A nanobody against a DUF3828 domain-containing protein

The starting design is a nanobody (VHH) that rests all three of its CDR loops on a DUF3828 domain-containing protein from Hyphomicrobiales, at a site made mostly of loops. Nothing here is measured in a laboratory: the structures are predicted, and each effect is judged by a computed score.

Target sequence: MLRGRSMRILLALLLAVGLGAASPRTPDDSDPVSLITAIYKTYAEDKDKDNPGLPHVYSKRLQALVDKDEKETPEGMVGRIDWDVFVDGQDWKLSGLKIALVSKSATHAQVRATFKNFDHPSNMLFDLALEDGHWRVDDVEKTLKPRWTMSKILMNAPDAFPDAKPEAQ

Starting nanobody: QVQLVESGGGLVQPGGSLRLSCAASGFTFSRYSMIWVRQAPGKGPEWIAYISKRGGIERDDSTKGRFTISRDNAKNTLYLQMTSLKPEDTALYYCARIFGPLYEIDYRGPGTQVTVSS

Folding the sequences together gives this model.
């Protein structure tokens, strides 16, 4: 029953990180690469394995999709994302992190992050949008198989997991 | 280093109950979503029940609510409570750790046999 069984990555992340996690700090969101770098710095510290994430990292569009998924998820069930999209996994031990600008315009940018999480290689492509003078994550895509796109998962789009076999066969 | 060890299987009469346990070690159990899978002789693996690291559950409709997954993070243990057992439930039951999307499993246990027979 993979179809329609979405996971609550944002709810799980928020509940897991609690207030006892590493102190949040204002991210450097003046530049696309600086924002993505700030996000990944939270995973480099070993002092808190329940990573709290950074506040206000998603665009209004992406946050609305996250909020809708949470609203539509019945109590006691899981949402459409039940893993941490930034590290492509349930837990993290990152190595070989490289962050590079792919493209930038006045209001949009793409940034790539490549790393291993434990022994799992990942290549993450971030779409960013400028909102009220602050860069925000507008989408997250895993580009190595099995591929996925965060916004498409949250919208339950049929091409959210392009490498997956159809649920019915 | 990662270890999952199931127990609690055995021979049981139709209508009976069993509680399966899955002892986890070698990883931070509380960070991982977990799944129970069964495999009957001559059949492919069948997904039974899923529990998120946060306690949210999903179950396959084929068991009609007779099976309940739970976890005790303090004991690093996953459970499957089975009731109203039928001969069709005869299978090897194993737990697995989920790492990525779409219930991507990276480690599984050897399983415990459940046999439902008169």
């Amino acid at each position: 029953m993979l179809r329609g069984r979405s996971m609550r990555i944002l709810l799980a992340l928020l509940l897991a990180v609690g207030l006892g996690a590493a102190s949040p700090r204002t991210p450097d969101d003046s530049d696309p690469v600086s924002l993505i770098t700030a996000i990944y710095k939270t995973y480099a510290e070993d002092k808190d394995k329940d990573n709290p994430g950074l506040p206000h990292v998603y665009s209004k569009r992406l946050q609305a999709l996250v909020d809708k998924d949470e609203k539509e998820t019945p109590e006691g069930m899981v949402g459409r994302i039940d893993w941490d999209v930034f590290v492509d996994g349930q837990d993290w031990k990152l190595s070989g992190l490289k962050i590079a600008l792919v493209s930038k315009s006045a209001t949009h940018a793409q940034v790539r992050a490549t790393f291993k999480n434990f022994d799992h290689p990942s290549n993450m492509l971030f779409d960013l949008a400028l909102e009220d003078g602050h860069w925000r994550v507008d989408d997250v895509e895993k580009t190595l198989k099995p591929r996925w796109t965060m916004s498409k998962i949250l919208m339950n789009a049929p091409d959210a997991f392009p490498d997956a076999k159809p649920e019915a066969q | 280093q990662v270890q999952l060890v199931e127990s609690g299987g055995g021979l049981v009469q139709p209508g009976g109950s069993l509680r399966l346990s899955c002892a986890a070690s070698g990883f931070t159990f509380s960070r991982y979503s977990m799944i129970w899978v069964r495999q009957a002789p001559g059949k492919g693996p069948e997904w039974i029940a899923y529990i998120s690291k946060r306690g949210g559950i999903e179950r396959d409709d084929s068991t009609k609510g007779r099976f309940t997954i739970s976890r005790d993070n303090a004991k690093n243990t996953l459970y499957l409570q089975m009731t109203s057992l039928k001969p069709e439930d005869t299978a090897l039951y194993y737990c697995a750790r989920i790492f990525g999307p779409l219930y991507e499993i990276d480690y599984r246990g050897p399983g415990t046999q459940v046999t439902v027979s008169s």

Residues are numbered sequentially along each chain, not by an antibody scheme. In CDR1, Arg31 forms a salt bridge with target Asp91, Tyr32 lies against target Gln90 and Asp91, and Ser33 hydrogen-bonds to target Asp82 and Gln90. In CDR2, Tyr50 also bonds to Asp82 and joins Glu58 against target Val78, while Ile57 pairs backbones with target Gly76. In CDR3, Phe99 pairs backbones with Gln90, and Pro101 and Leu102 meet a group of target aromatic rings. Each variant is compared with the baseline, the best design so far.

The first variant, Arg54→Val/Gly56→Leu, ranks far worse. In the baseline's CDR2, Arg54 has no stable partner and Gly56 just grazes target Gly76, Met77 and Val78. With both swaps the nanobody can no longer be placed reliably, and the loss cannot be divided between them.

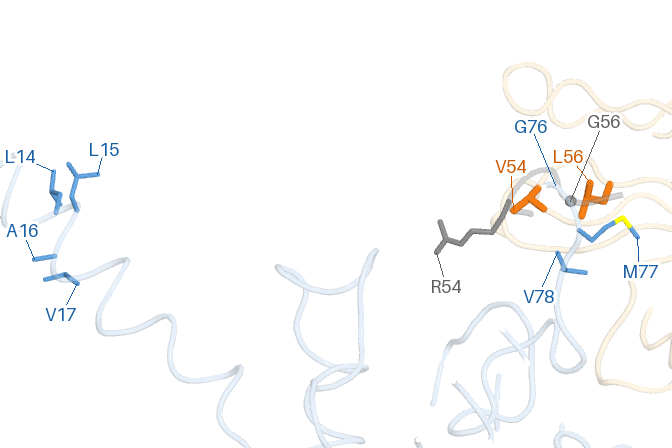
Arg54→Val/Gly56→Leu is shown with target Gly76, Met77 and Val78, with old side chains in gray, new ones in orange and target residues in blue. The close-ups each come from a single predicted structure, whose polar contacts are dashed; the text goes by what most predictions agree on, which may be fewer bonds.

Tyr50→Leu/Tyr103→Arg leaves predicted binding about the same. Leucine lacks a hydroxyl, so it gives up the bond to target Asp82, and it only brushes Val78. In CDR3, Arg103 grazes target Gln169 where tyrosine had no lasting contact, and binder Leu102 gains target Ala164. Losses and gains may cancel; neither swap is kept.

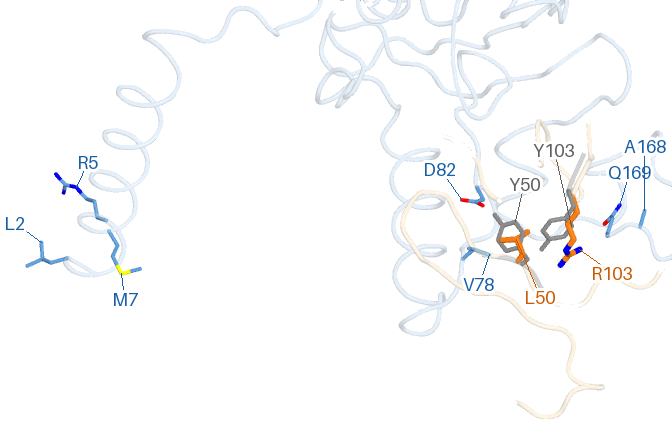
Tyr50→Leu/Tyr103→Arg is shown with target Val78, Asp82, Ala168 and Gln169.

With Arg54→Tyr, the modelled interaction gets weaker. No dependable pose emerges, and since the arginine has no steady contact to lose, the contacts do not explain the result.

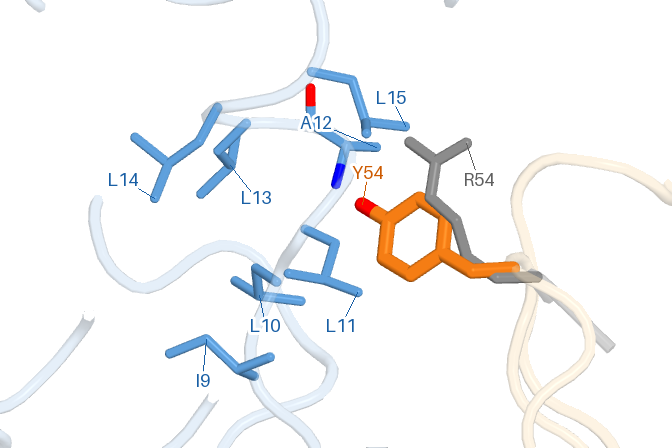
Arg54→Tyr appears with target residues Ile9 to Leu15.

Gly56→Thr is inferior by the score. A branched side chain replaces the glycine that skims target Gly76 to Val78, and the pose becomes uncertain. There may be too little room, or CDR2 may need a backbone shape that only glycine adopts easily.

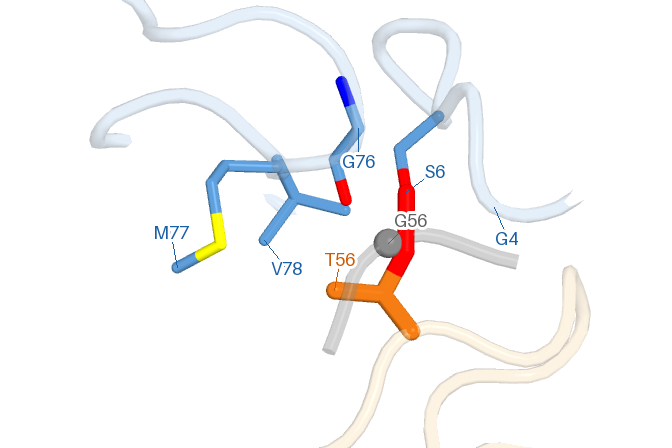
Gly56→Thr appears with target Gly76, Met77 and Val78.

Phe99→Asn is expected to reduce affinity greatly. The phenylalanine lies against target Gly89 and His120 while its backbone bonds to Gln90; with asparagine, no clear docking remains. Asparagine could in principle make the same backbone bond, which suggests that the ring's packing holds this part of CDR3 in place.

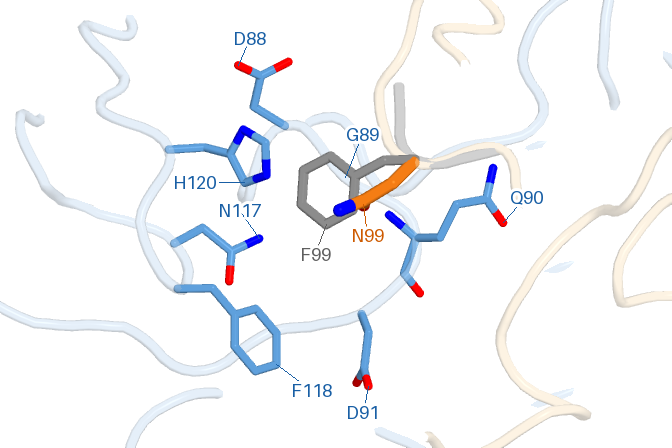
Phe99→Asn, laid onto the earlier pose, is shown with target Gly89, Gln90, Asn117 and His120.

Predicted binding is weaker with Gly56→Ser. The light touch on target Gly76 to Val78 again gives way to an uncertain pose. That even so small a side chain costs something supports a preference for glycine itself.

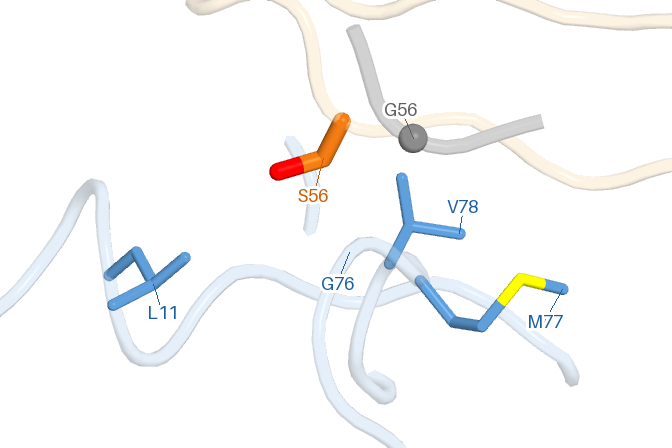
Gly56→Ser is drawn with target Gly76, Met77 and Val78.

Ser33→Asp ranks far worse. The serine bonds to target Asp82 and Gln90, whereas the variant finds no reliable placement. Repulsion is a likely cause, since the swap would set one carboxylate beside another.

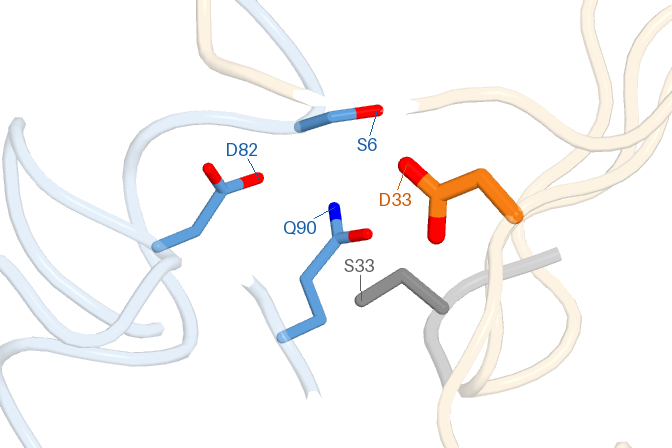
Ser33→Asp is drawn with target Asp82 and Gln90.

Pro101→Gly strengthens the modelled interaction and becomes the baseline. Proline presses against target Trp83, Trp148 and Phe161, while glycine only skims the two tryptophans. Elsewhere, binder Phe99 gains target Asn117, and binder Glu104 forms a salt bridge with target Lys142, though it also nears the like-charged Asp88. Binder Ser33 loses its backbone bond to Gln90. A more flexible CDR3 may let neighbouring residues settle well enough to repay the lost packing.

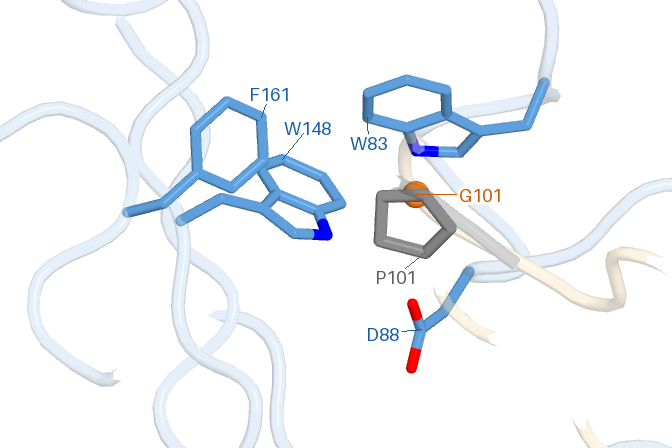
Pro101→Gly is shown with target Trp83, Asp88, Trp148 and Phe161.

Tyr32→Lys makes predicted binding much weaker. Lysine forms a salt bridge with target Asp91, but the ring's packing against Gln90 and Asp91 disappears. The nanobody shifts, its Tyr103 reaching target Phe161 and its Arg31 no longer resting on Asp91. A matching charge seems a poor substitute for the broad aromatic surface.

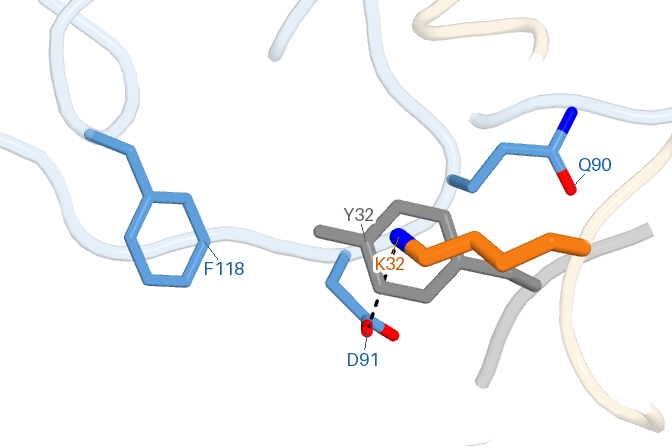
Tyr32→Lys appears with target Gln90, Asp91 and Phe118.

Ser52→Gly ranks about level with the baseline and is not adopted. Either residue makes only glancing contact with target Val78 and Asp82, so the hydroxyl appears to add little in this pose.

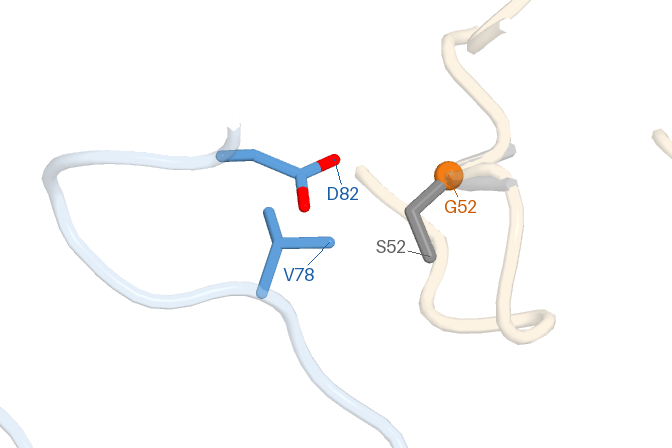
Ser52→Gly appears with target Val78 and Asp82.

Gly101→Tyr is expected to reduce affinity. Where glycine hardly touches the target, tyrosine lies against its Trp83, Pro146, Trp148 and Phe161. Both proline and tyrosine thus make more contact yet rank below glycine, suggesting that small size or backbone freedom matters more here than covering the rings.

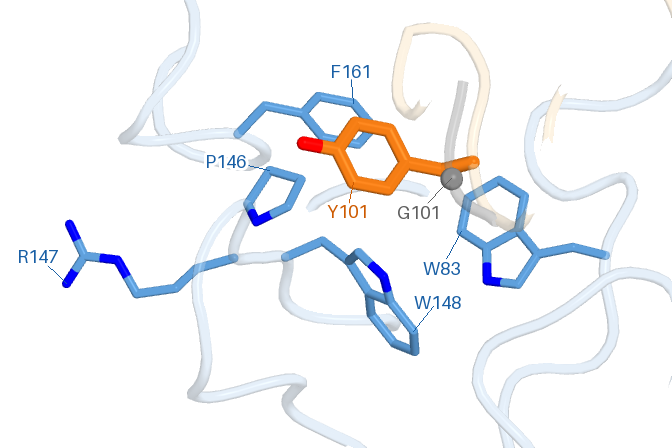
Gly101→Tyr is drawn with target Trp83, Pro146, Trp148 and Phe161.

The modelled interaction weakens with Asp106→Thr. This CDR3 aspartate rests against target His120 and hydrogen-bonds to it, while threonine keeps no regular contact. The pose moves and binder Glu58 leaves target Val78, so the His120 contact may help orient the whole nanobody.

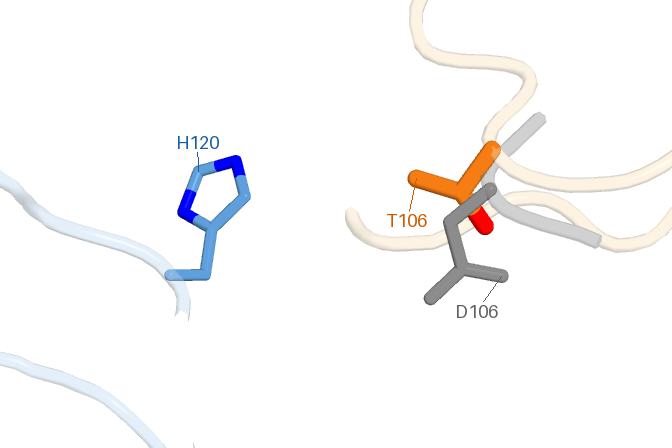
Asp106→Thr is drawn with target His120.

By the score, Ser52→Arg is inferior. Arginine turns a glancing contact into packing against target Val78 and Asp82, with a salt bridge to the latter. But the nanobody moves: its Tyr50 leaves Val78, and its Lys53 and Ile57 lose their bonds to the target backbone at Gln90 and Gly76, respectively. The long side chain seems to displace more than it supplies.

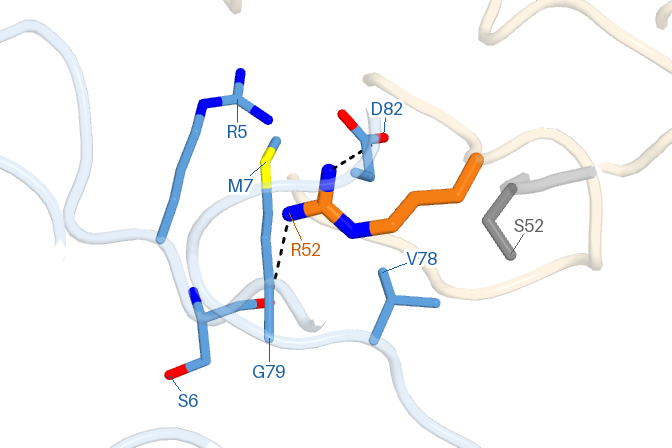
Ser52→Arg is shown with target Val78, Gly79 and Asp82.

Ser33→Asn leaves expected affinity essentially unchanged and is not carried forward. In this baseline, serine only brushes target Asp82 and Gln90. Asparagine hydrogen-bonds to both, and binder Gly100 adds a backbone bond to Gln90, yet the extra bonds bring no evident gain. The contrast with similarly sized aspartate, though tried on an earlier baseline, points to charge as the problem in that variant.

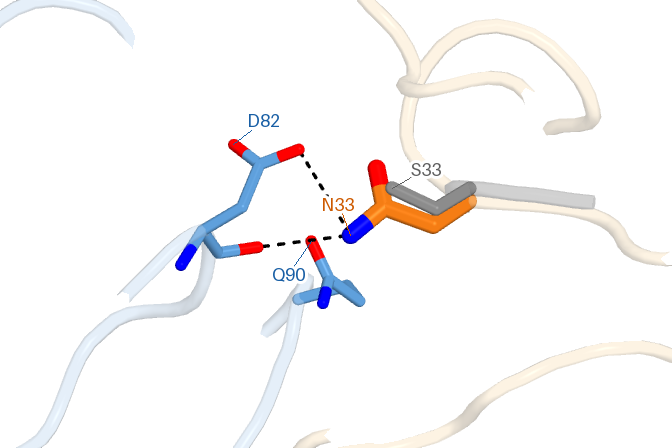
Ser33→Asn is shown with target Asp82 and Gln90.

Gly55→Pro/Glu58→Ser ranks better, and both swaps enter the baseline. Glycine had grazed target Gly76 and glutamate had rested on Val78; neither replacement has a steady partner. The pose shifts, and binder Tyr50 leaves Val78. In exchange, binder Ser52 bonds to target Asp82, the binder's Gly100 backbone bonds to Gln90, and its Tyr103 meets Phe161. A reshaped CDR2 may seat the nanobody better, but neither swap can be credited alone.

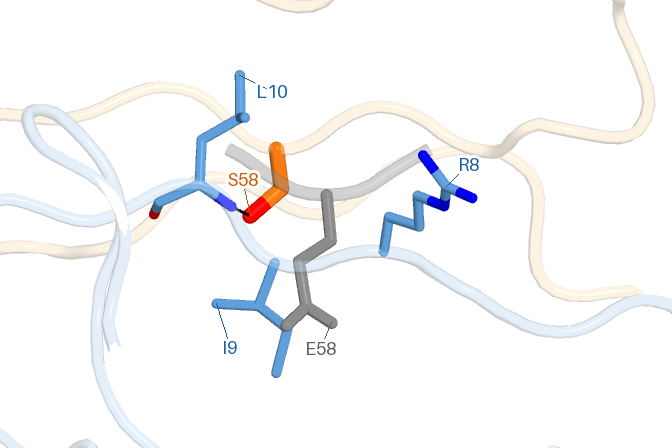
Glu58→Ser is shown with target Arg8, Ile9 and Leu10, with the old binder laid onto the new pose.

Ser58→Phe is expected to enhance affinity and is kept. Unlike the serine, Phe58 makes backbone-to-backbone hydrogen bonds with target Gly76 and Val78. The ring's role is therefore probably indirect, perhaps favoring an extended backbone that lines up with the target loop.

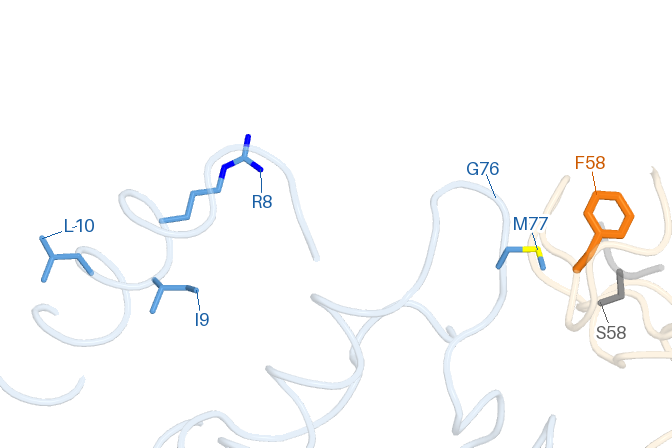
Ser58→Phe appears with target Arg8, Ile9, Leu10, Gly76 and Met77.

The best design overall carries Gly55→Pro/Glu58→Phe/Pro101→Gly. It ranks far better than the start, although its interface is predicted with only moderate confidence.

Final nanobody: QVQLVESGGGLVQPGGSLRLSCAASGFTFSRYSMIWVRQAPGKGPEWIAYISKRPGIFRDDSTKGRFTISRDNAKNTLYLQMTSLKPEDTALYYCARIFGGLYEIDYRGPGTQVTVSS

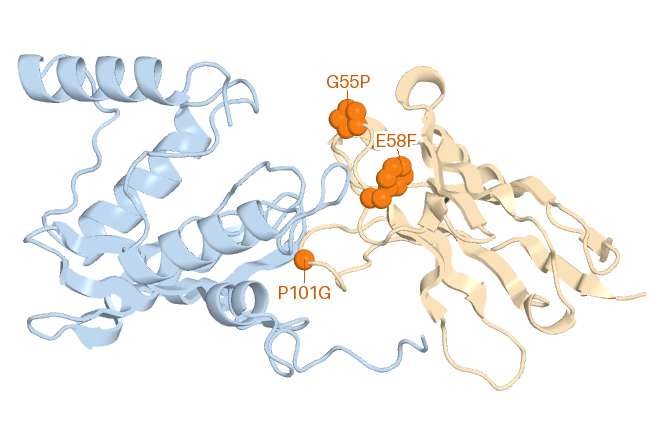
The whole final complex shows the target in pale blue and the binder in pale orange, with side chains that differ from the start as orange spheres.

The predictions favor a binder that pairs with the target backbone at Gly76, Val78 and Gln90 and offers hydrogen-bond donors or positive charge to target Asp82 and Asp91. In the final model, binder Ser33, Tyr50, Ser52 and Arg54 surround Asp82, and Arg31 pairs with Asp91. Aromatic rings are favored at binder positions 32, against target Gln90 and Asp91, and 99, against target Asn117 and His120, with an aspartate at 106 to bond to that histidine. Binder Leu102 and Tyr103 cover target Phe161, and Glu104 meets target Lys142.

Around these contacts, the predictions favor glycine at binder positions 56 and 101, a small residue at 52, a neutral polar one at 33, and phenylalanine at 58, tried only alongside Pro55. They disfavor negative charge at 33, bulk at 52 or 101, tyrosine in place of Arg54, and trading the rings at 32 and 99 for charged or polar side chains. Against this target, an added salt bridge or extra packing does not by itself improve predicted binding; how the loops sit as a whole appears to count for more.